The target, a bacterial methyltransferase type 11 domain-containing protein: MVMQLANVVPFGRSFDEYQQMFSLCTSDLSKQILGVGDGPASFNAEATQQGFQVTSIDPVYAFNGAEIQQRFDAVVDDIIDQVKSSPDDWIWSYHQSPEDLRQNREQVLQKFLQDYESGKQAGRYLVGELPNLPFADNQFDLALCSHFLFLYSDHVDEAFHHSAIHEMLRISSEIRIFPLLTLMLEQSSYLDSVMQTFKTSGYAVHLTQVPYELQKGGNQMLVIRQTFPSSPSVTLQ

The starting design, a 72-residue minibinder: SREEREVREEFRRFVRRSVERYERRFKARAEVKLIPFPPPNGDIYIPIILSSPGRGPIVIIEVRISPSPSSR

Co-folded model of the target and the binder:
Amino acid sequence: MVMQLANVVPFGRSFDEYQQMFSLCTSDLSKQILGVGDGPASFNAEATQQGFQVTSIDPVYAFNGAEIQQRFDAVVDDIIDQVKSSPDDWIWSYHQSPEDLRQNREQVLQKFLQDYESGKQAGRYLVGELPNLPFADNQFDLALCSHFLFLYSDHVDEAFHHSAIHEMLRISSEIRIFPLLTLMLEQSSYLDSVMQTFKTSGYAVHLTQVPYELQKGGNQMLVIRQTFPSSPSVTLQ
Amino acid sequence: SREEREVREEFRRFVRRSVERYERRFKARAEVKLIPFPPPNGDIYIPIILSSPGRGPIVIIEVRISPSPSSR
Repeated sequence: MVMQLANVVPFGRSFDEYQQMFSLCTSDLSKQILGVGDGPASFNAEATQQGFQVTSIDPVYAFNGAEIQQRFDAVVDDIIDQVKSSPDDWIWSYHQSPEDLRQNREQVLQKFLQDYESGKQAGRYLVGELPNLPFADNQFDLALCSHFLFLYSDHVDEAFHHSAIHEMLRISSEIRIFPLLTLMLEQSSYLDSVMQTFKTSGYAVHLTQVPYELQKGGNQMLVIRQTFPSSPSVTLQ
Repeated sequence: SREEREVREEFRRFVRRSVERYERRFKARAEVKLIPFPPPNGDIYIPIILSSPGRGPIVIIEVRISPSPSSR
């Protein structure tokens, strides 16, 4: 028997939440997008309904829809009750209240489940996890990593973060990671070293403040983008 | 079995370290809830919920326990 950290997100986020967490503009949405660790988010479903092209990869897609519903039902009351008991631990700039948060998460789950079986048959939901993804080099234009990297810094080490980011940059021209806090609501100690390593390796690397916040201080996104030479050298004959 | 005892002890250490981080960070005693969820494929998924009502945020960490490849 083997014990591993499961990157299985109990709650999913909506298309509108993804737009705010990752600052997605219309030109971003028109690209080939990979969602890494989307869980039961409705981003893929809602984006697809609007004619955008999204693929999602997560270990949770090994479960059927009924099993995913059961996992949500097993935790939702405990999560919302705790949020209600300590409302000052949260920022209510996007969600209006703990009850609004619950309603959002329930609606997101239903949108996801309505799309899930047909989405799997269409190849839009795939089973897999970092740091090794089953995609070709440069298969995507934009990869979005929600609530996994940096968040679990106490459980996966710095070498894992470098390997995972390198893998996402192998398969995508640009990656975005949100949030940059740990589960302990502190900036990840790996953030600075990751940024310096990839800057030194020739990637464009920057932090962007975003309008989405629920966890205090979780309002920044990391962007890493491949840089390309402008054109081939012209050799005079 | 010996393998089961080793995984159980590893899981206990994992939970203890997670509790220690939480209590140090939020200066509050952590309440721990385990919700084992065995799917049909033989893997066991265990959400570990840490909370301190009125004192600290909810934190959820999930572990997956899988059968050994040699025992399949």

The binder's third strand pairs with the target's N-terminal segment, from V2 to A6. Its helix lies across target M1, M3, D154, H155 and M184 to E186, while its other strands and loops meet target F63 and the helical face from R71 to Q82. Every structure and binding outcome here is a computed prediction, with nothing measured.

## F26W and I35Y

Adding F26W and I35Y to the binder should make binding much weaker. Binder F26 rests against target M184 and L185, whereas tryptophan keeps only M184, and neighboring Y22 loses its hold on that methionine. Y35 adds target R71 to the A74 contact that isoleucine makes. Both side chains grow, so crowding is plausible at either site.

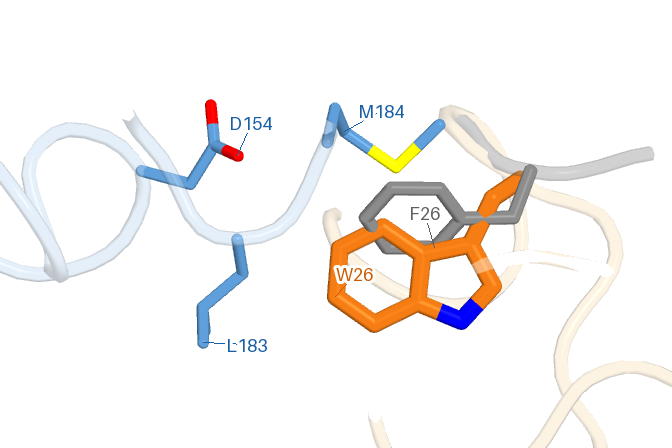
F26W near target D154, L183 and M184, with the old binder laid onto the new pose: old side chain gray, new one orange, target residues blue. The close-ups each come from a single predicted structure, whose polar contacts are dashed; the discussion ignores those that don't recur across predictions.

## R12E and E62P

The complex with R12E and E62P is likely no different in strength from the starting one. Binder position 12 has no lasting target contact either way. Proline at 62 gives up the salt bridge to target R71, but keeps a backbone hydrogen bond with A6 and adds packing against Y152. That salt bridge appears dispensable.

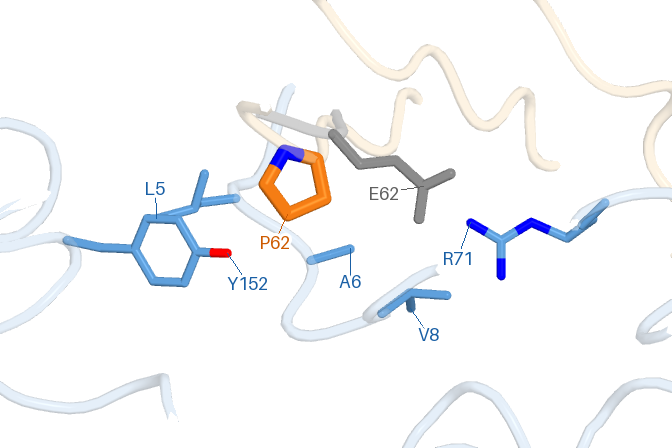
E62P beside target L5, A6, V8, R71 and Y152.

## R21K, R25K and P57M

The predicted outcome of R21K, R25K and P57M is a large loss, with no reliable pose. In the starting design, binder R21 and R25 form salt bridges with target D154 and E186 and hydrogen-bond to the nearby backbone. Lysine keeps the charge but may not reproduce arginine's branched set of donors. Replacing P57, next to target L185, could also unsettle its loop.

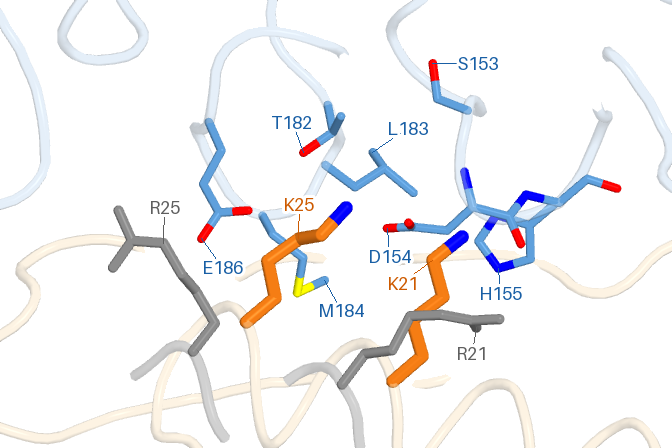
R21K and R25K laid onto the earlier pose, near target D154, M184 and E186.

## F37Y and P57S

The F37Y and P57S variant is predicted to underperform the running best, still the starting design. Binder Y37 hydrogen-bonds to the backbone of target R71 but loses the packing against Q70. S57 stays against target L185 and gains a backbone hydrogen bond to D89. The added polar contacts may not repay the lost packing or a more flexible loop.

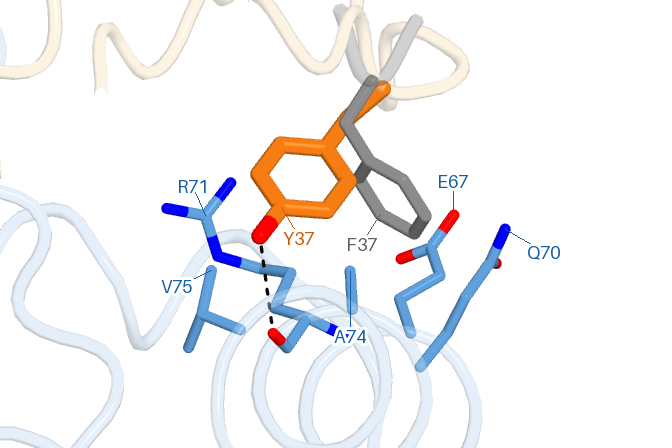
F37Y among target E67, Q70, R71, A74 and V75.

## I61V and R64E

With I61V and R64E, the modeled standing falls far below the running best, and no convincing pose emerges. Binder R64 had hydrogen-bonded to target Q4 and paired with E129, so glutamate probably brings like charges together. Valine also trims the side chain that had touched target H155 and L183. Their separate costs are unknown.

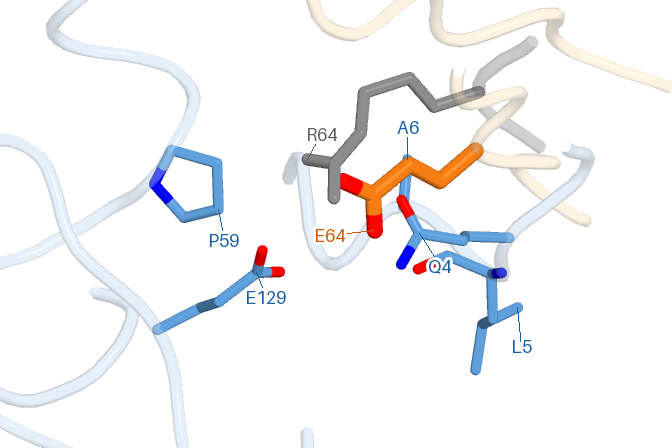
R64E laid onto the earlier pose, near target Q4, A6 and E129.

## F37L, I58P and E62T

Adding F37L, I58P and E62T should make binding tighter. Binder P58 keeps isoleucine's contacts with target I79, Q82 and W90 and adds V83, suggesting that a compact, rigid ring suits this largely hydrophobic patch. Threonine, which favors strands, trades the R71 salt bridge for a hydrogen bond to the backbone of target V8. L37 stays on target R71 and shifts from Q70 to A74. The three share the credit and carry forward as the running best.

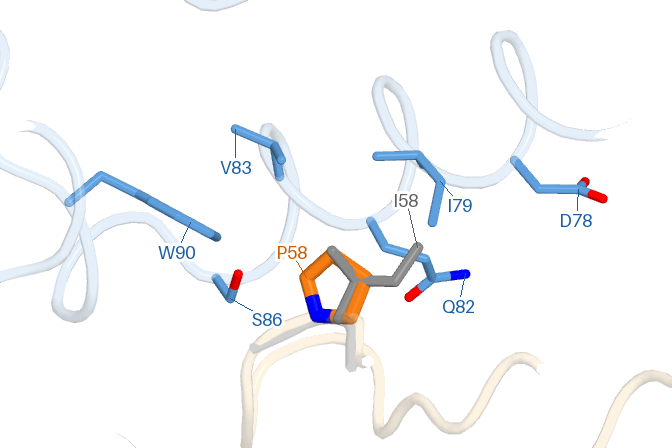
I58P among target I79, Q82, V83 and W90.

## E10Q and L37F

The complex bearing E10Q and L37F is likely about as tight as the running best, so neither is kept. Binder residue 10 lies against target M3 with or without its charge, and phenylalanine at 37 touches target R71 and A74 just as leucine does.

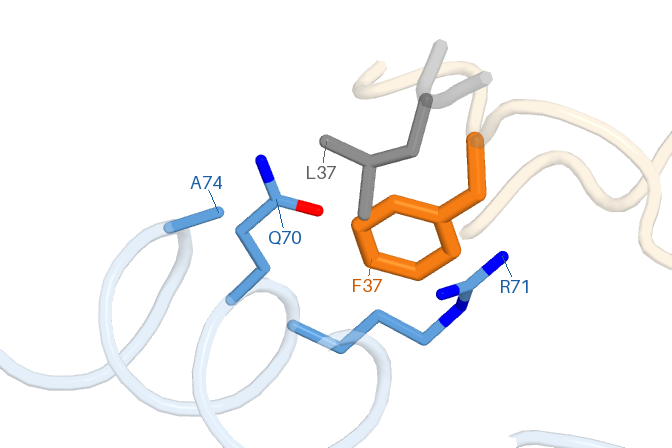
L37F beside target Q70, R71 and A74.

## F26H and P40E

The computed outcome of F26H and P40E is a steep loss, leaving the pose uncertain. Binder F26 had covered target M184, and P40 had touched F63. Both of these nonpolar contacts receive polar replacements. Histidine may be a poor partner for methionine, and the new glutamate could be repelled by nearby target E67.

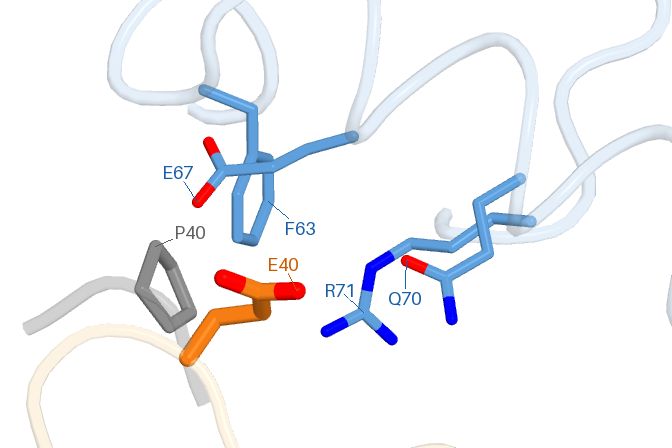
P40E near target F63, E67, Q70 and R71.

## T62N and R64M

The T62N and R64M variant is expected to underperform the running best. Binder N62 moves its hydrogen bond from the backbone of target V8 to that of N7, and Y45 loses contact with target A6 and V8. M64 touches target F63 but gives up the side-chain hydrogen bond to Q4 and the salt bridge to E129. Backbone pairing survives at both positions, which points to the side chains' fit as the likely cause.

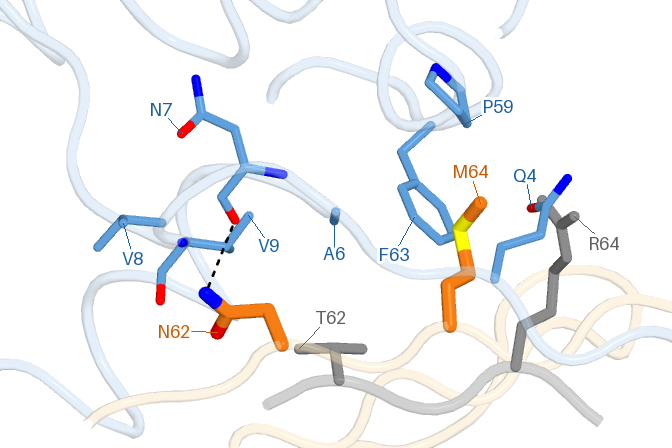
T62N and R64M near target Q4, A6, N7, V8 and F63.

## E10L, I35F and R55M

With E10L, I35F and R55M, predicted binding ranks far below the running best, without a dependable pose. Binder E10 had touched target M3, I35 had touched A74, and R55 had no stable partner. This is another large loss involving an aromatic ring at 35, hinting at limited room, though removing the charged residues could matter too.

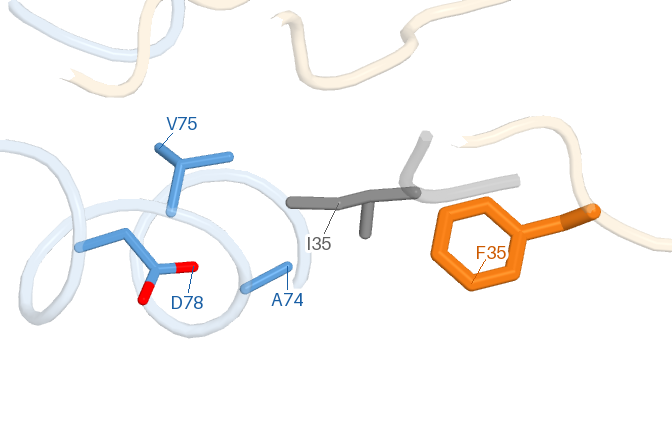
I35F laid onto the earlier pose, beside target A74, V75 and D78.

## P40R and P57A

Adding P40R and P57A should leave binding about the same, and the running best stands. Binder R40 keeps target F63 while adding a salt bridge to E67 and a hydrogen bond to the backbone of A62. A57 loses target L185 but gains a backbone hydrogen bond to D89. Elsewhere, binder R64 loses its salt bridge to target E129, so gains and losses may cancel.

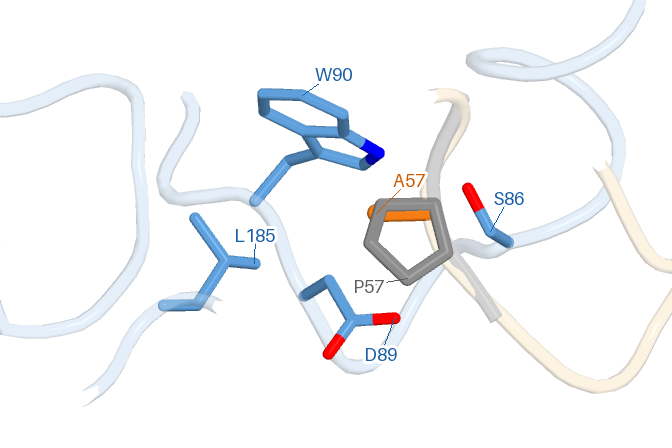
P57A beside target S86, D89, W90 and L185.

## K33M and Y45N

The complex bearing K33M and Y45N is likely far looser than with the running best, and its pose is unresolved. Methionine cannot replace binder K33's salt bridge to target D78. Asparagine is probably too small and polar to cover target A6, V8 and F63 as Y45 does. Either could account for the drop.

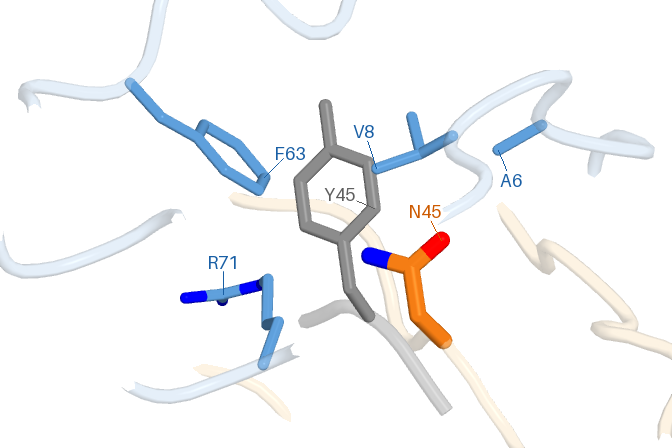
Y45N laid onto the earlier pose, near target A6, V8, F63 and R71.

## L37F and S51L

The predicted outcome of L37F and S51L is an improvement, and both carry forward. Binder L51 extends serine's contact with target Q82 to D78, and the following loop gains backbone hydrogen bonds to Q82 and S86 while losing one to S85. F37 keeps target R71 but leaves A74. Since L37F made no apparent difference alongside E10Q, leucine's extra reach along the helix is the likelier contributor, though it is never tested alone.

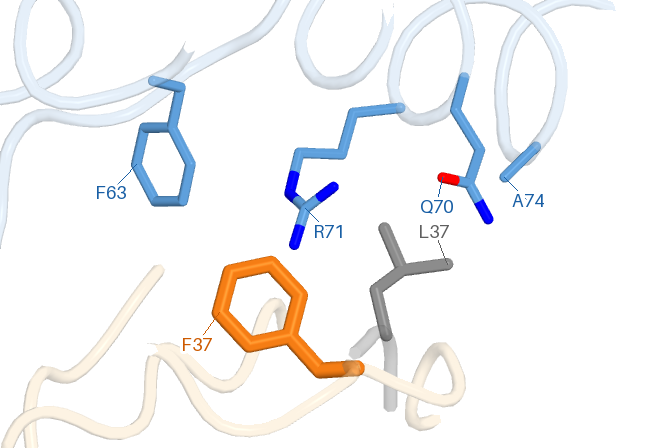
L37F beside target F63, Q70, R71 and A74.

## P38K

The P38K variant is predicted to outperform the running best, and takes its place. Binder P38 only grazes target R71, and lysine has no persistent target contact, so direct contacts do not explain the gain. Neighboring P39 now meets target F63, perhaps because removing a proline lets the loop settle differently.

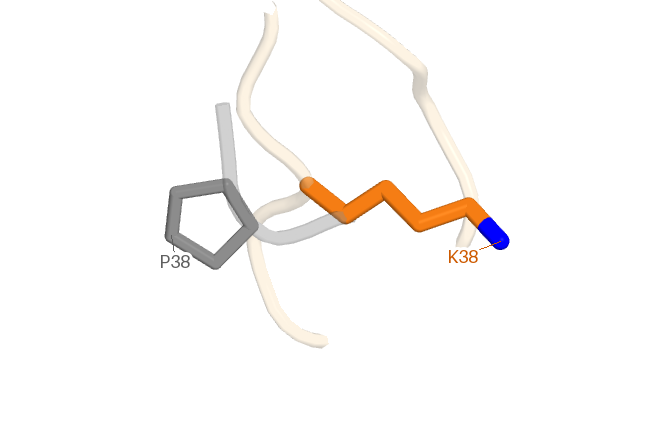
P38K with the old binder laid onto the new pose, and no target residue close enough to draw.

## R25K, F37M and S66A

With R25K, F37M and S66A, the design stands below the running best in predicted binding. Binder M37 retains target F63 and R71, and A66 still pairs with the backbone of V2. K25 keeps the salt bridge to target E186 but loses the hydrogen bond to M184's backbone, and binder Y22 slips off M184. This suggests that arginine at 25 supplies more than charge, although the substitutions cannot be separated.

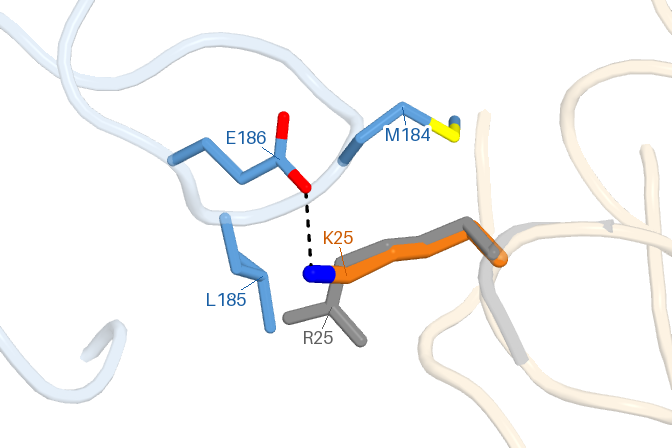
R25K beside target M184, L185 and E186.

## The best design

The best design overall is the P38K variant: SREEREVREEFRRFVRRSVERYERRFKARAEVKLIPFKPPNGDIYIPIILLSPGRGPPVIITVRISPSPSSR

It differs from the start by P38K, S51L, I58P and E62T, with position 37 back to phenylalanine. Its predicted binding is far better, and its modeled interface is confident.

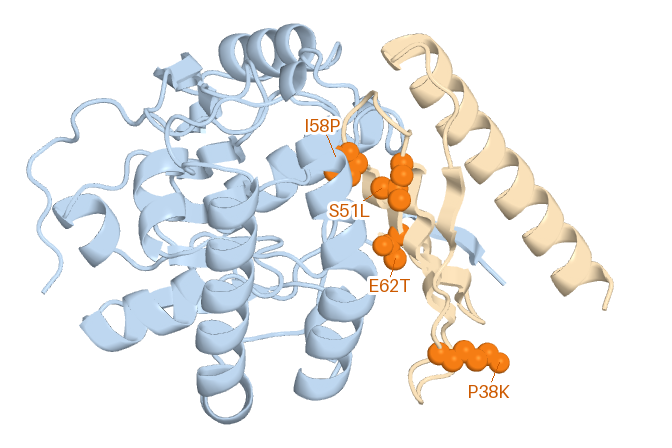
The final complex, with the target pale blue, the binder pale orange and side chains that differ from the start as orange spheres.

## What this target wants

The predictions favor a binder that pairs a strand with the target's N-terminus through positions 62, 64 and 66, with threonine at 62 and arginine at 64 facing target Q4 and E129. Binder F11, F14, V63 and I65 cover target M3, I61 meets H155 and L183, and aromatic Y45 spans A6, V8 and F63.

On the binder's helix, they favor arginines at 21 and 25 for target D154 and E186, with Y22 and F26 against M184. Along the target's helical face, the preferred set is lysine at 33 for D78, isoleucine at 35 for A74, leucine at 51 for D78 and Q82, and proline at 58 against I79, V83 and W90. Phenylalanine or leucine serves at 37, and lysine is favored over proline at 38.

The changes to avoid are aromatic rings at 35, tryptophan or histidine at 26, lysine at 25, glutamate at 40 or 64, and stripping the charge from 33 or the ring from 45. Each is modeled only alongside other substitutions, so these cautions are inferences. An extra hydrogen bond or salt bridge does not reliably improve predicted binding, and the gains seem to come more from close packing and well-seated loops.